The target is a TauD/TfdA-like domain-containing protein from a Gammaproteobacteria bacterium.

Target sequence: MTWHPTPPWITMLHARTIPLSGGDTAYANQHLAYESLDRASRDKRRMFRRNLATQEELTGLRAFHVGKGFGEHVPDSVHPVVRTHDETGRKALFINPEFTSHIVDVTERDSERLLWPLWLHAITEEFTYRHHWATGDLVIWDNRSVMHTAILDYDEPRSMSRIVIQGNVPV

Starting minibinder sequence: MLRLVIIDDDGSVKIYDIRNVRELERRLREFLEERFRRYGSPSGARFAKALVLRDGEEYTFYFDLRSS

Here is the predicted structure of the unmutated complex.
Amino acid sequence: MTWHPTPPWITMLHARTIPLSGGDTAYANQHLAYESLDRASRDKRRMFRRNLATQEELTGLRAFHVGKGFGEHVPDSVHPVVRTHDETGRKALFINPEFTSHIVDVTERDSERLLWPLWLHAITEEFTYRHHWATGDLVIWDNRSVMHTAILDYDEPRSMSRIVIQGNVPV
Amino acid sequence: MLRLVIIDDDGSVKIYDIRNVRELERRLREFLEERFRRYGSPSGARFAKALVLRDGEEYTFYFDLRSS
């Protein structure tokens, strides 16, 4: 959905065809991920936290998001690394391993050093709900607050309907 | 029978067993109306435009956010 010029407020997925095993979706709360950055960066027990940016270090940074290359409706875009929710005023990490290629206006090395720990942090189990699908399930979330990712551990058919509610342009 | 899963901004997850379409509509409307009361709508939107993306096709319909 980062490909859309006006990312949706609310997104729903409806399970039409679900494999017998696998195919879960992880939903990671990006407000909690952002709000915990300074605490997590002080916890040196995990390798990636030794290089984890603080909230201040991310302020003003922007990232390049690659549109899906096979869709004419999916342009590349640049967005803040930290997004402010236009309804609540809460801040969230706005990065995604599938679409975020690099932080702009820094070296490639510095971009990798910043993004890699952020990705691992953003998906930690502390902020994550893992949904095990059954046919007919409907899951609803705020796309401005939650990053979702399909777990690709299945080889049977999987079919979903996606319902999006149009929202404001991310600030 | 459907399961409706609502993932809220505070990290909470609510799961409902839904028996019919009317119950589904009620839960969805309650969720959307609660968000409107809690946060307001900075865009001033009276209703939401829903896009259904299915197998390369796109379908559009509207919810009236201030209607019961």
């Amino acid at each position: 959905m980062t490909w859309h010029p006006t990312p949706p407020w609310i997104t729903m997925l409806h399970a039409r065809t679900i494999p017998l095993s696998g195919g879960d979706t992880a939903y990671a709360n990006q407000h909690l991920a952002y709000e915990s950055l300074d605490r997590a960066s002080r916890d040196k027990r995990r390798m990636f936290r030794r290089n984890l940016a603080t909230q201040e270090e991310l302020t003003g940074l922007r990232a390049f998001h690659v549109g899906k290359g096979f869709g004419e409706h999916v342009p590349d875009s640049v967005h803040p690394v930290v997004r402010t929710h236009d309804e609540t005023g809460r801040k969230a990490l706005f990065i995604n391993p599938e679409f975020t290629s690099h932080i702009v206006d820094v070296t490639e090395r510095d971009s990798e050093r910043l993004l890699w720990p952020l990705w691992l942090h953003a998906i930690t189990e502390e902020f994550t709900y893992r949904h095990h699908w059954a046919t007919g399930d409907l899951v609803i979330w705020d796309n401005r607050s939650v990053m979702h990712t399909a777990i690709l551990d299945y080889d049977e058919p999987r079919s979903m309907s996606r319902i999006v509610i149009q929202g404001n342009v991310p600030v | 029978m459907l399961r409706l899963v609502i993932i809220d901004d505070d990290g909470s997850v609510k799961i409902y067993d839904i028996r019919n379409v009317r119950e589904l509509e009620r839960r969805l409307r309650e969720f959307l109306e609660e968000r409107f009361r809690r946060y307001g709508s900075p865009s001033g939107a009276r209703f939401a435009k829903a896009l259904v993306l299915r197998d390369g096709e796109e379908y559009t319909f509207y919810f009236d956010l201030r209607s019961s």

All structures and changes in binding described here are computed predictions, not measurements.

## Trial 1

Swapping binder arginine 46 to alanine and lysine 49 to methionine gives a better predicted binder, which becomes the baseline. Position 46 has no stable target contact in either form. On strand 3, Lys49 lay against target Gln166 and paired with its backbone, whereas Met49 rests on target Met12 and Ile163. An uncharged side chain plausibly suits this hydrophobic patch, although the swaps are not tested separately.

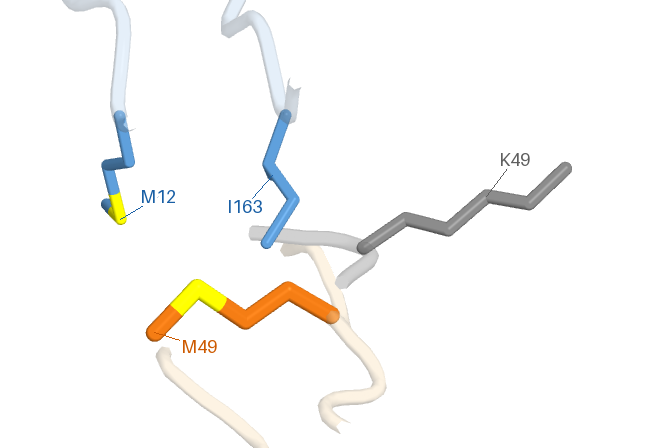
Lysine 49 (gray) to methionine (orange) beside target Met12 and Ile163 (blue), with the old binder overlaid on the new pose. The close-ups each come from a single predicted structure, whose polar contacts are dashed; a bond that most other predictions lack is treated as absent in the text.

## Trial 2

With valine 5 to methionine and leucine 53 to lysine, predicted binding is far weaker, and the baseline stands. Binder Val5 sits against target Tyr129 and Val139 while pairing with the backbone of Leu138 and Ile140; binder Leu53 only grazes target His14. The variant cannot be placed reliably, so it remains conjecture that the longer methionine disrupts this strand pairing.

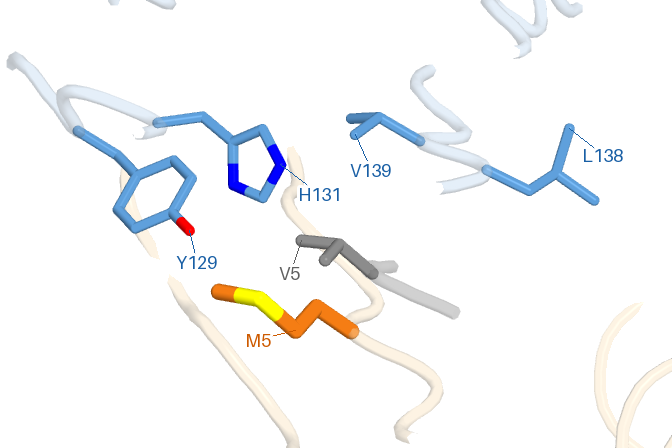
Valine 5 to methionine, overlaid on the earlier pose, with target Tyr129, His131, Leu138 and Val139.

## Trial 3

Changing aspartate 9 to alanine and tyrosine 39 to arginine is computed to be favorable, and both loop swaps are kept. The backbone at position 9 shifts its hydrogen bonds from target Asn29 and Arg90 to His31 and Ser145. Tyr39 lay against target Glu87 and Thr88, while Arg39 meets target Trp9 and hydrogen-bonds to Asn168. Binder Ile7 also gains backbone pairing with target Asp142. The extended pairing may help, but neither swap can be credited alone.

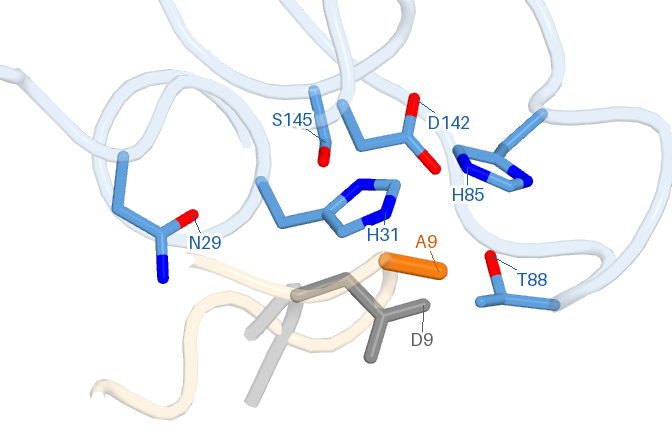
Aspartate 9 to alanine, with target Asn29, His31, His85, Thr88, Asp142 and Ser145.

## Trial 4

Arginine 3 to serine and arginine 39 to valine leave predicted binding about the same, so neither is adopted. Ser3 retains backbone pairing with target Leu138 but loses the salt bridge to Asp137. Val39 still touches target Trp9 and adds Glu87, without the hydrogen bond to Asn168. New salt bridges from binder Arg35 to target Glu87 and Asp142 may offset these losses.

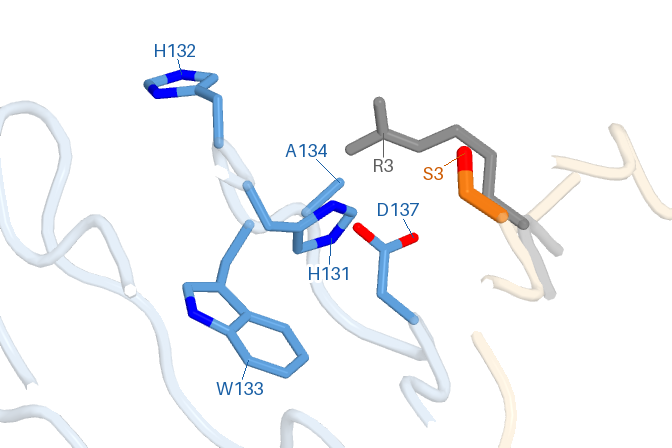
Arginine 3 to serine, with target His131, His132, Trp133, Ala134 and Asp137.

## Trial 5

A variant combining arginine 39 to threonine, leucine 51 to tyrosine, valine 52 to aspartate and glutamate 58 to aspartate greatly underperforms in silico and is discarded. The pose shifts, and Thr39 trades target Trp9 and Asn168 for Glu87. Tyr51 leaves target His14 and Leu138 for Arg162, while Asp52 loses valine's hold on target His14 and Arg16. Asp58 makes no lasting contact. Displacement of strand 3 is a plausible cause, though no single swap is isolated.

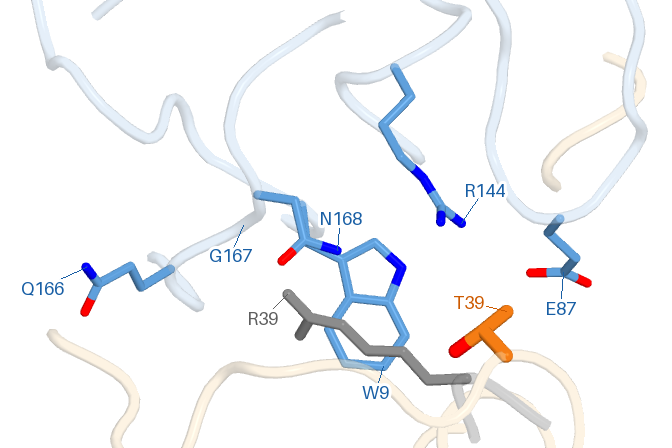
Arginine 39 to threonine, with target residues including Trp9, Glu87 and Asn168.

## Trial 6

After the helix swaps leucine 28 to arginine and arginine 35 to glutamate, the design is predicted to bind more weakly, and the baseline is retained. Leu28 rested on target Leu138; Arg28 brings a charge among target Met12, Leu138 and Ile163. Position 35 moves from target Trp9 to Ile10, with its new negative charge near target Glu87. Charge burial and repulsion could each contribute to the shifted pose, in which strand 3 loses contacts with target Met12 and His14.

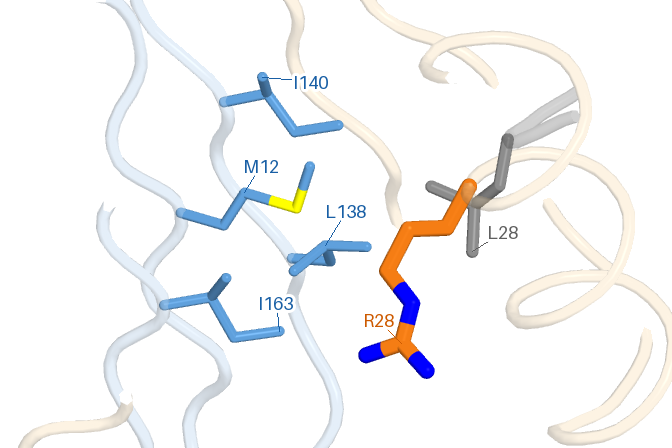
Leucine 28 to arginine, with target Met12, Leu138, Ile140 and Ile163.

## Trial 7

Alanine 9 to aspartate with methionine 49 to leucine is computed to be roughly neutral and is not carried forward. Leu49 covers target Met12 and Ile163 as methionine does, suggesting that either hydrophobic side chain serves. Asp9 returns its backbone hydrogen bond to target Arg90 and sits near the like charge of target Asp142. Tolerance of this reversal suggests that alanine was not the main source of the gain in trial 3.

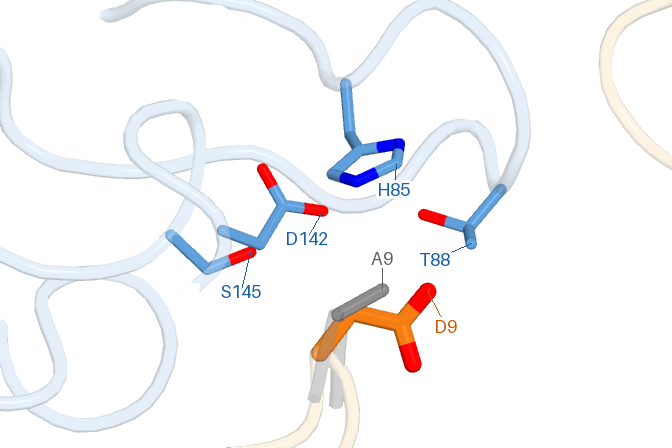
Alanine 9 to aspartate, with target His85, Thr88, Asp142 and Ser145.

## Trial 8

Swapping arginine 39 to glutamine and leucine 51 to isoleucine yields a comparable predicted binder, leaving the baseline in place. Gln39 stays against target Trp9 and hydrogen-bonds to Glu87 and Arg144 instead of Asn168, so a positive charge seems dispensable here. Ile51 preserves leucine's contacts with target His14 and Leu138.

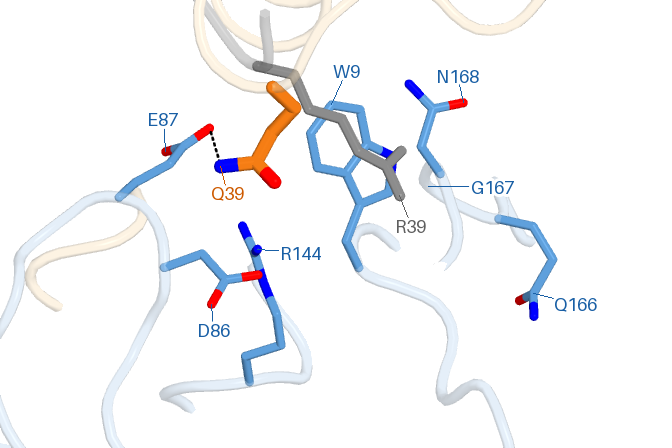
Arginine 39 to glutamine, with target residues including Trp9, Glu87, Arg144 and Asn168.

## Trial 9

With leucine 4 to phenylalanine and isoleucine 6 to leucine, the design roughly matches the baseline in silico and is set aside. Phe4 lies on target Leu138 and Ile140 just as leucine does, and position 6 still only brushes target Ile140. This hydrophobic surface appears to accept the larger ring without rewarding it.

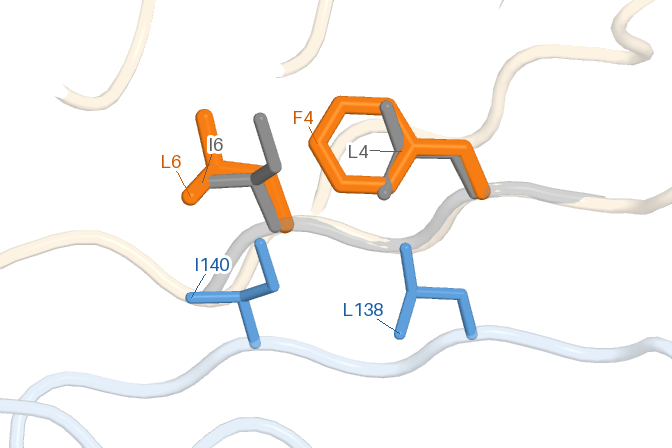
Leucine 4 to phenylalanine and isoleucine 6 to leucine, with target Leu138 and Ile140.

## Trial 10

Glycine 11 to valine and leucine 53 to aspartate make predicted binding stronger, and both enter the baseline. On strand 2, Gly11 scarcely reached target Asn29, whereas valine supplies a side chain that rests against it. Position 53 remains peripheral, skimming target Thr135 in place of Gly136. Elsewhere, binder Leu24 gains contact with target Leu138, and binder Phe47 with target Met12. Added packing may explain the gain, but the share of each swap is unknown.

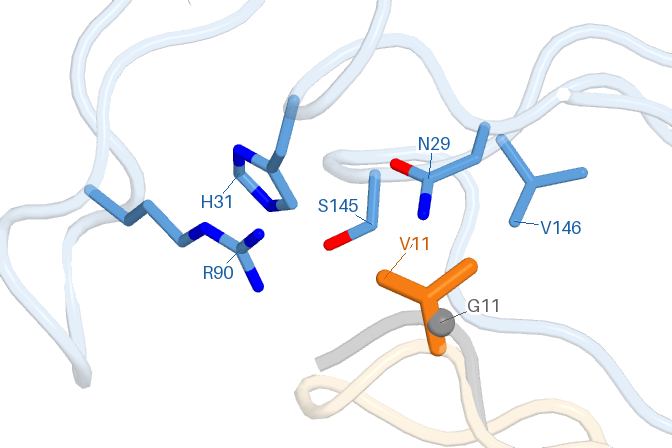
Glycine 11 to valine, with target Asn29, His31, Arg90, Ser145 and Val146.

## Trial 11

Arginine 19 to glutamate and alanine 50 to proline have little effect on predicted binding and are not retained. Loop position 19 makes no persistent target contact with either charge. Pro50, like alanine, only grazes target His14, Arg16 and Ser161. The outcome fits the marginal part that both positions play at the interface.

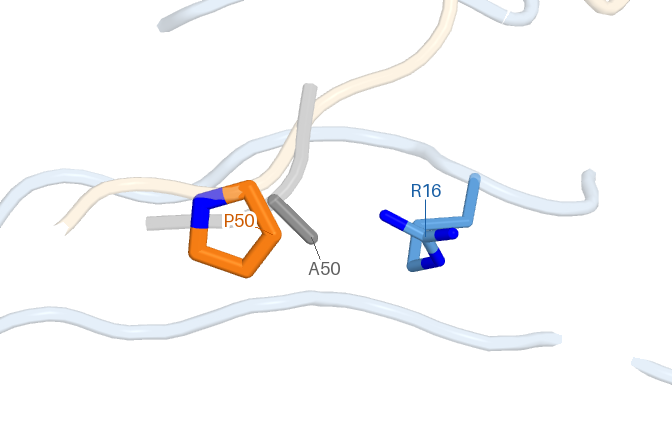
Alanine 50 to proline, with target Arg16.

## Trial 12

Changing leucine 24 to tyrosine and phenylalanine 47 to isoleucine produces a poorer predicted binder, so the baseline holds. Leu24 sat against target Leu138, which Tyr24 hardly reaches. Phe47 covered target Met12 and Ile163, while the smaller Ile47 makes only glancing contact with target Met12 and Ile165. Both swaps thin the hydrophobic packing, and either could account for the loss.

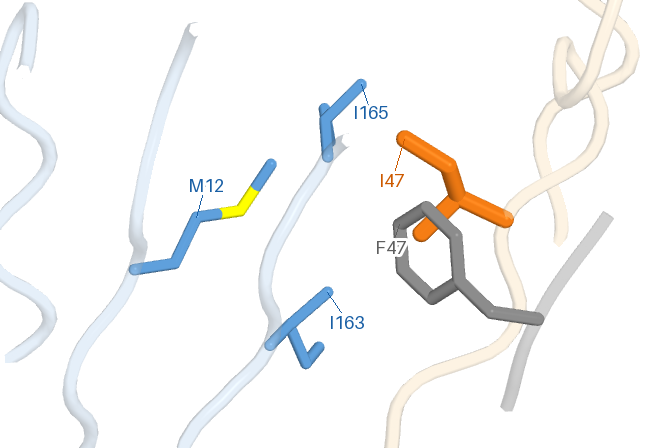
Phenylalanine 47 to isoleucine, with target Met12, Ile163 and Ile165.

## Trial 13

Together, leucine 2 to aspartate, leucine 4 to isoleucine, leucine 51 to valine and glutamate 58 to leucine are computed to be strongly unfavorable, and none is kept. In the baseline, binder Leu2 touches target Gly136, binder Leu4 covers target Leu138 and Ile140, and binder Leu51 meets target His14. Binder Glu58 forms a salt bridge with target Arg16 that leucine cannot reproduce. No dependable pose emerges for the variant, so the cause is unresolved.

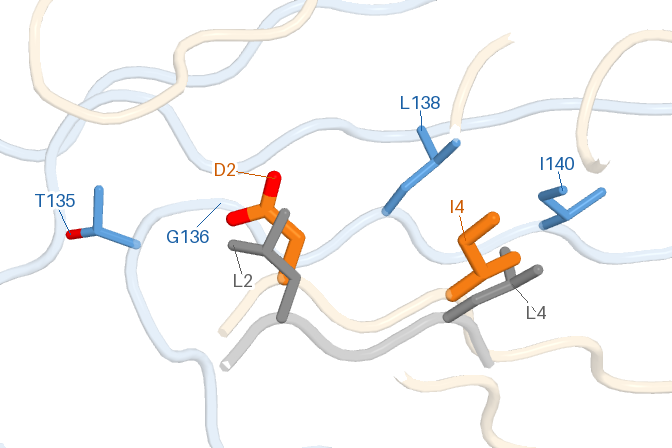
Leucine 4 to isoleucine and leucine 2 to aspartate, with target Thr135, Gly136, Leu138 and Ile140.

## Trial 14

A design carrying arginine 19 to glutamate, glycine 44 to tyrosine, leucine 51 to isoleucine and tyrosine 62 to glutamate is predicted to bind more tightly and becomes the baseline. Positions 19, 44 and 62 have no stable target contact before or after, and Ile51 meets target His14 as leucine did. Binder Ser41 gains a hydrogen bond to target Asn168, but binder Arg38 loses a salt bridge to target Glu87. The contacts do not clearly explain the improvement.

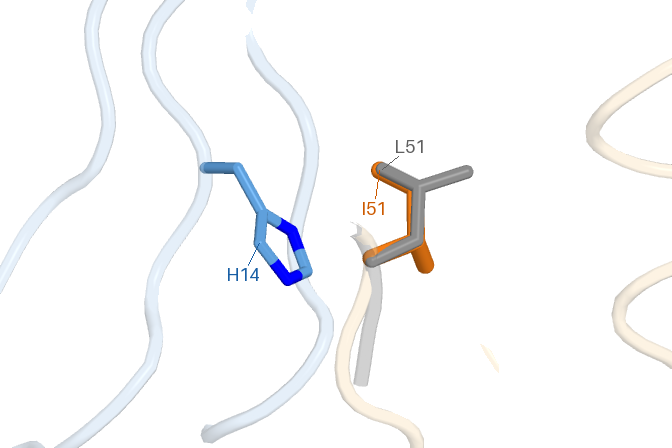
Leucine 51 to isoleucine, with target His14.

## Trial 15

The combination of phenylalanine 36 to tryptophan, serine 41 to glutamine, valine 52 to tyrosine and arginine 54 to leucine underperforms in silico and is dropped. Trp36 keeps target Trp9 but loses Ile165. Gln41 preserves the hydrogen bond to target Asn168, Tyr52 adds one to target Arg16, and position 54 remains marginal. Lost packing, including that of binder Ile15 on target Tyr129, may outweigh the added polar contact.

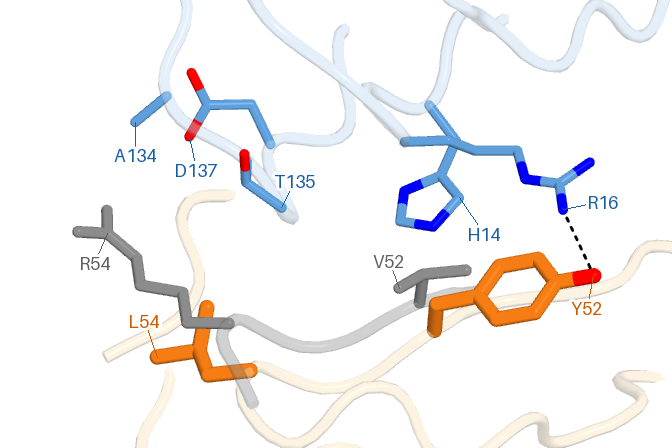
Valine 52 to tyrosine and arginine 54 to leucine, with target His14, Arg16, Ala134, Thr135 and Asp137.

## Trial 16

Leucine 28 to phenylalanine and arginine 39 to tyrosine give a much poorer predicted binder, and the baseline is unchanged. Phe28 spreads beyond target Leu138 to Met12 and Ile140, while binder Phe47 loses target Met12, hinting at crowding. Tyr39 stays on target Trp9, but replaces the salt bridge to Glu87 with a hydrogen bond and no longer bonds to Asn168. Either swap may be responsible.

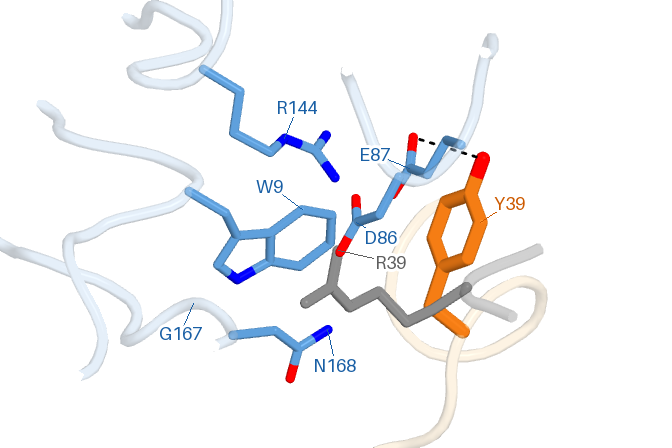
Arginine 39 to tyrosine, with target residues including Trp9, Glu87, Arg144 and Asn168.

## Trial 17

With arginine 3 to alanine and isoleucine 7 to valine, predicted binding is much weaker, so both are rejected. Backbone pairing survives at both positions, and Val7 still meets target Tyr27 and Trp141 while adding Val146. Ala3 loses the salt bridge to target Asp137 and the hydrogen bond to the target His132 backbone. However, serine at position 3 was tolerated in trial 4, so the shorter side chain at position 7 or the different sequence context may also matter.

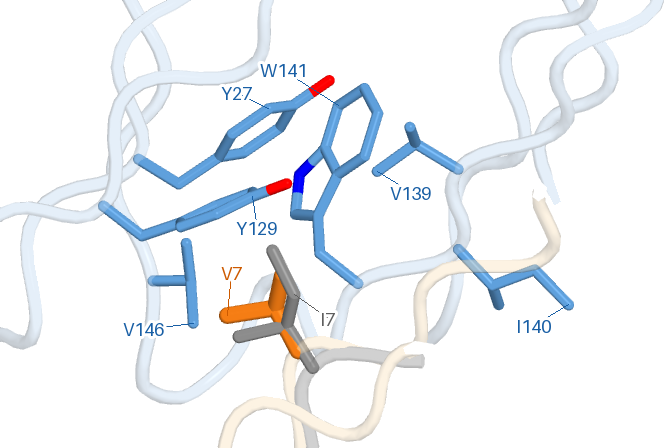
Isoleucine 7 to valine, with target residues including Tyr27, Trp141 and Val146.

## Trial 18

Swapping phenylalanine 31 to alanine and arginine 54 to methionine is computed to be unfavorable, and the baseline stays. Phe31 reaches from the helix to target Ile140, a contact that alanine fails to keep. Arg54 only skimmed target Ala134, Thr135 and Asp137, and Met54 has no lasting contact. Removal of the aromatic ring is the likelier cause, though it is not isolated.

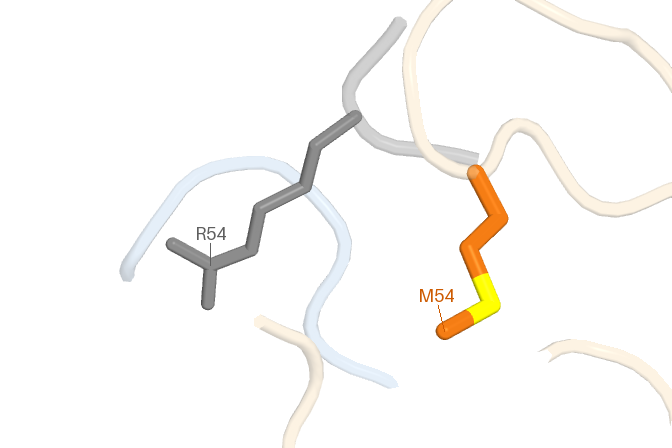
Arginine 54 to methionine, with the old binder overlaid on the new pose and no target residue near enough to draw.

## Trial 19

After leucine 28 to phenylalanine and valine 52 to glutamate, the design is predicted to bind far more weakly and is not adopted. Phe28 lies on target Met12 and Ile140 instead of Leu138. Glu52 loses the backbone hydrogen bond to target His14 and the packing against Arg16, forming no salt bridge despite its complementary charge. Phe28 also featured in the large loss of trial 16, which suggests, without proving, that the ring is too bulky here.

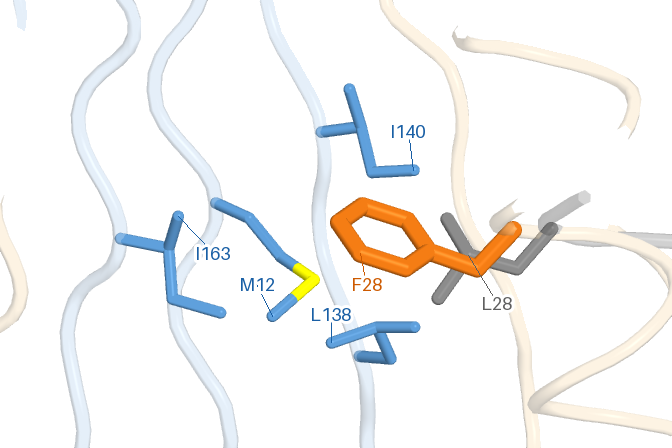
Leucine 28 to phenylalanine, with target Met12, Leu138, Ile140 and Ile163.

## Final design

The best design is that of trial 14, which also carries the swaps from trials 1, 3 and 10. It is a far better predicted binder than the starting design, and its interface is modelled with confidence.

Final sequence: MLRLVIIDADVSVKIYDIENVRELERRLREFLEERFRRRGSPSYAAFAMAIVDRDGEEYTFEFDLRSS

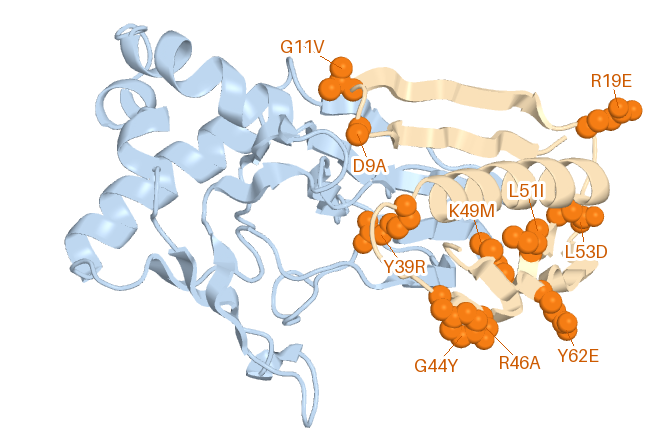
The final complex, with the target in pale blue, the binder in pale orange and side chains that differ from the start as orange spheres.

## What the predictions favor

The predictions favor a binder whose first strand pairs, through positions 3, 5 and 7, with the target backbone at Leu138, Ile140 and Asp142. Binder Val5 and Ile7 supply branched hydrophobic side chains for target Tyr27, Tyr129, Val139 and Trp141. Binder Arg3 adds a salt bridge to target Asp137, though it is not always needed.

The target patch of Met12, Leu138, Ile140, Ile163 and Ile165 favors well-fitted nonpolar binder residues: leucine or phenylalanine at 4, leucine at 28, phenylalanine at 31, 36 and 47, and methionine or leucine at 49. Around it, the favored design sets binder Val11 against target Asn29, and binder Ile51, Val52 and Glu58 along target His14 and Arg16. Binder position 39, beside target Trp9, accepts arginine, glutamine or valine, while designs with tyrosine or threonine fare worse.

Because every swap was tested alongside others, the cautions are inferences. The predictions argue against charge or extra bulk at binder position 28, smaller side chains at 31 and 47, acidic residues at 35 and 52, and trimming positions 3 and 7 together.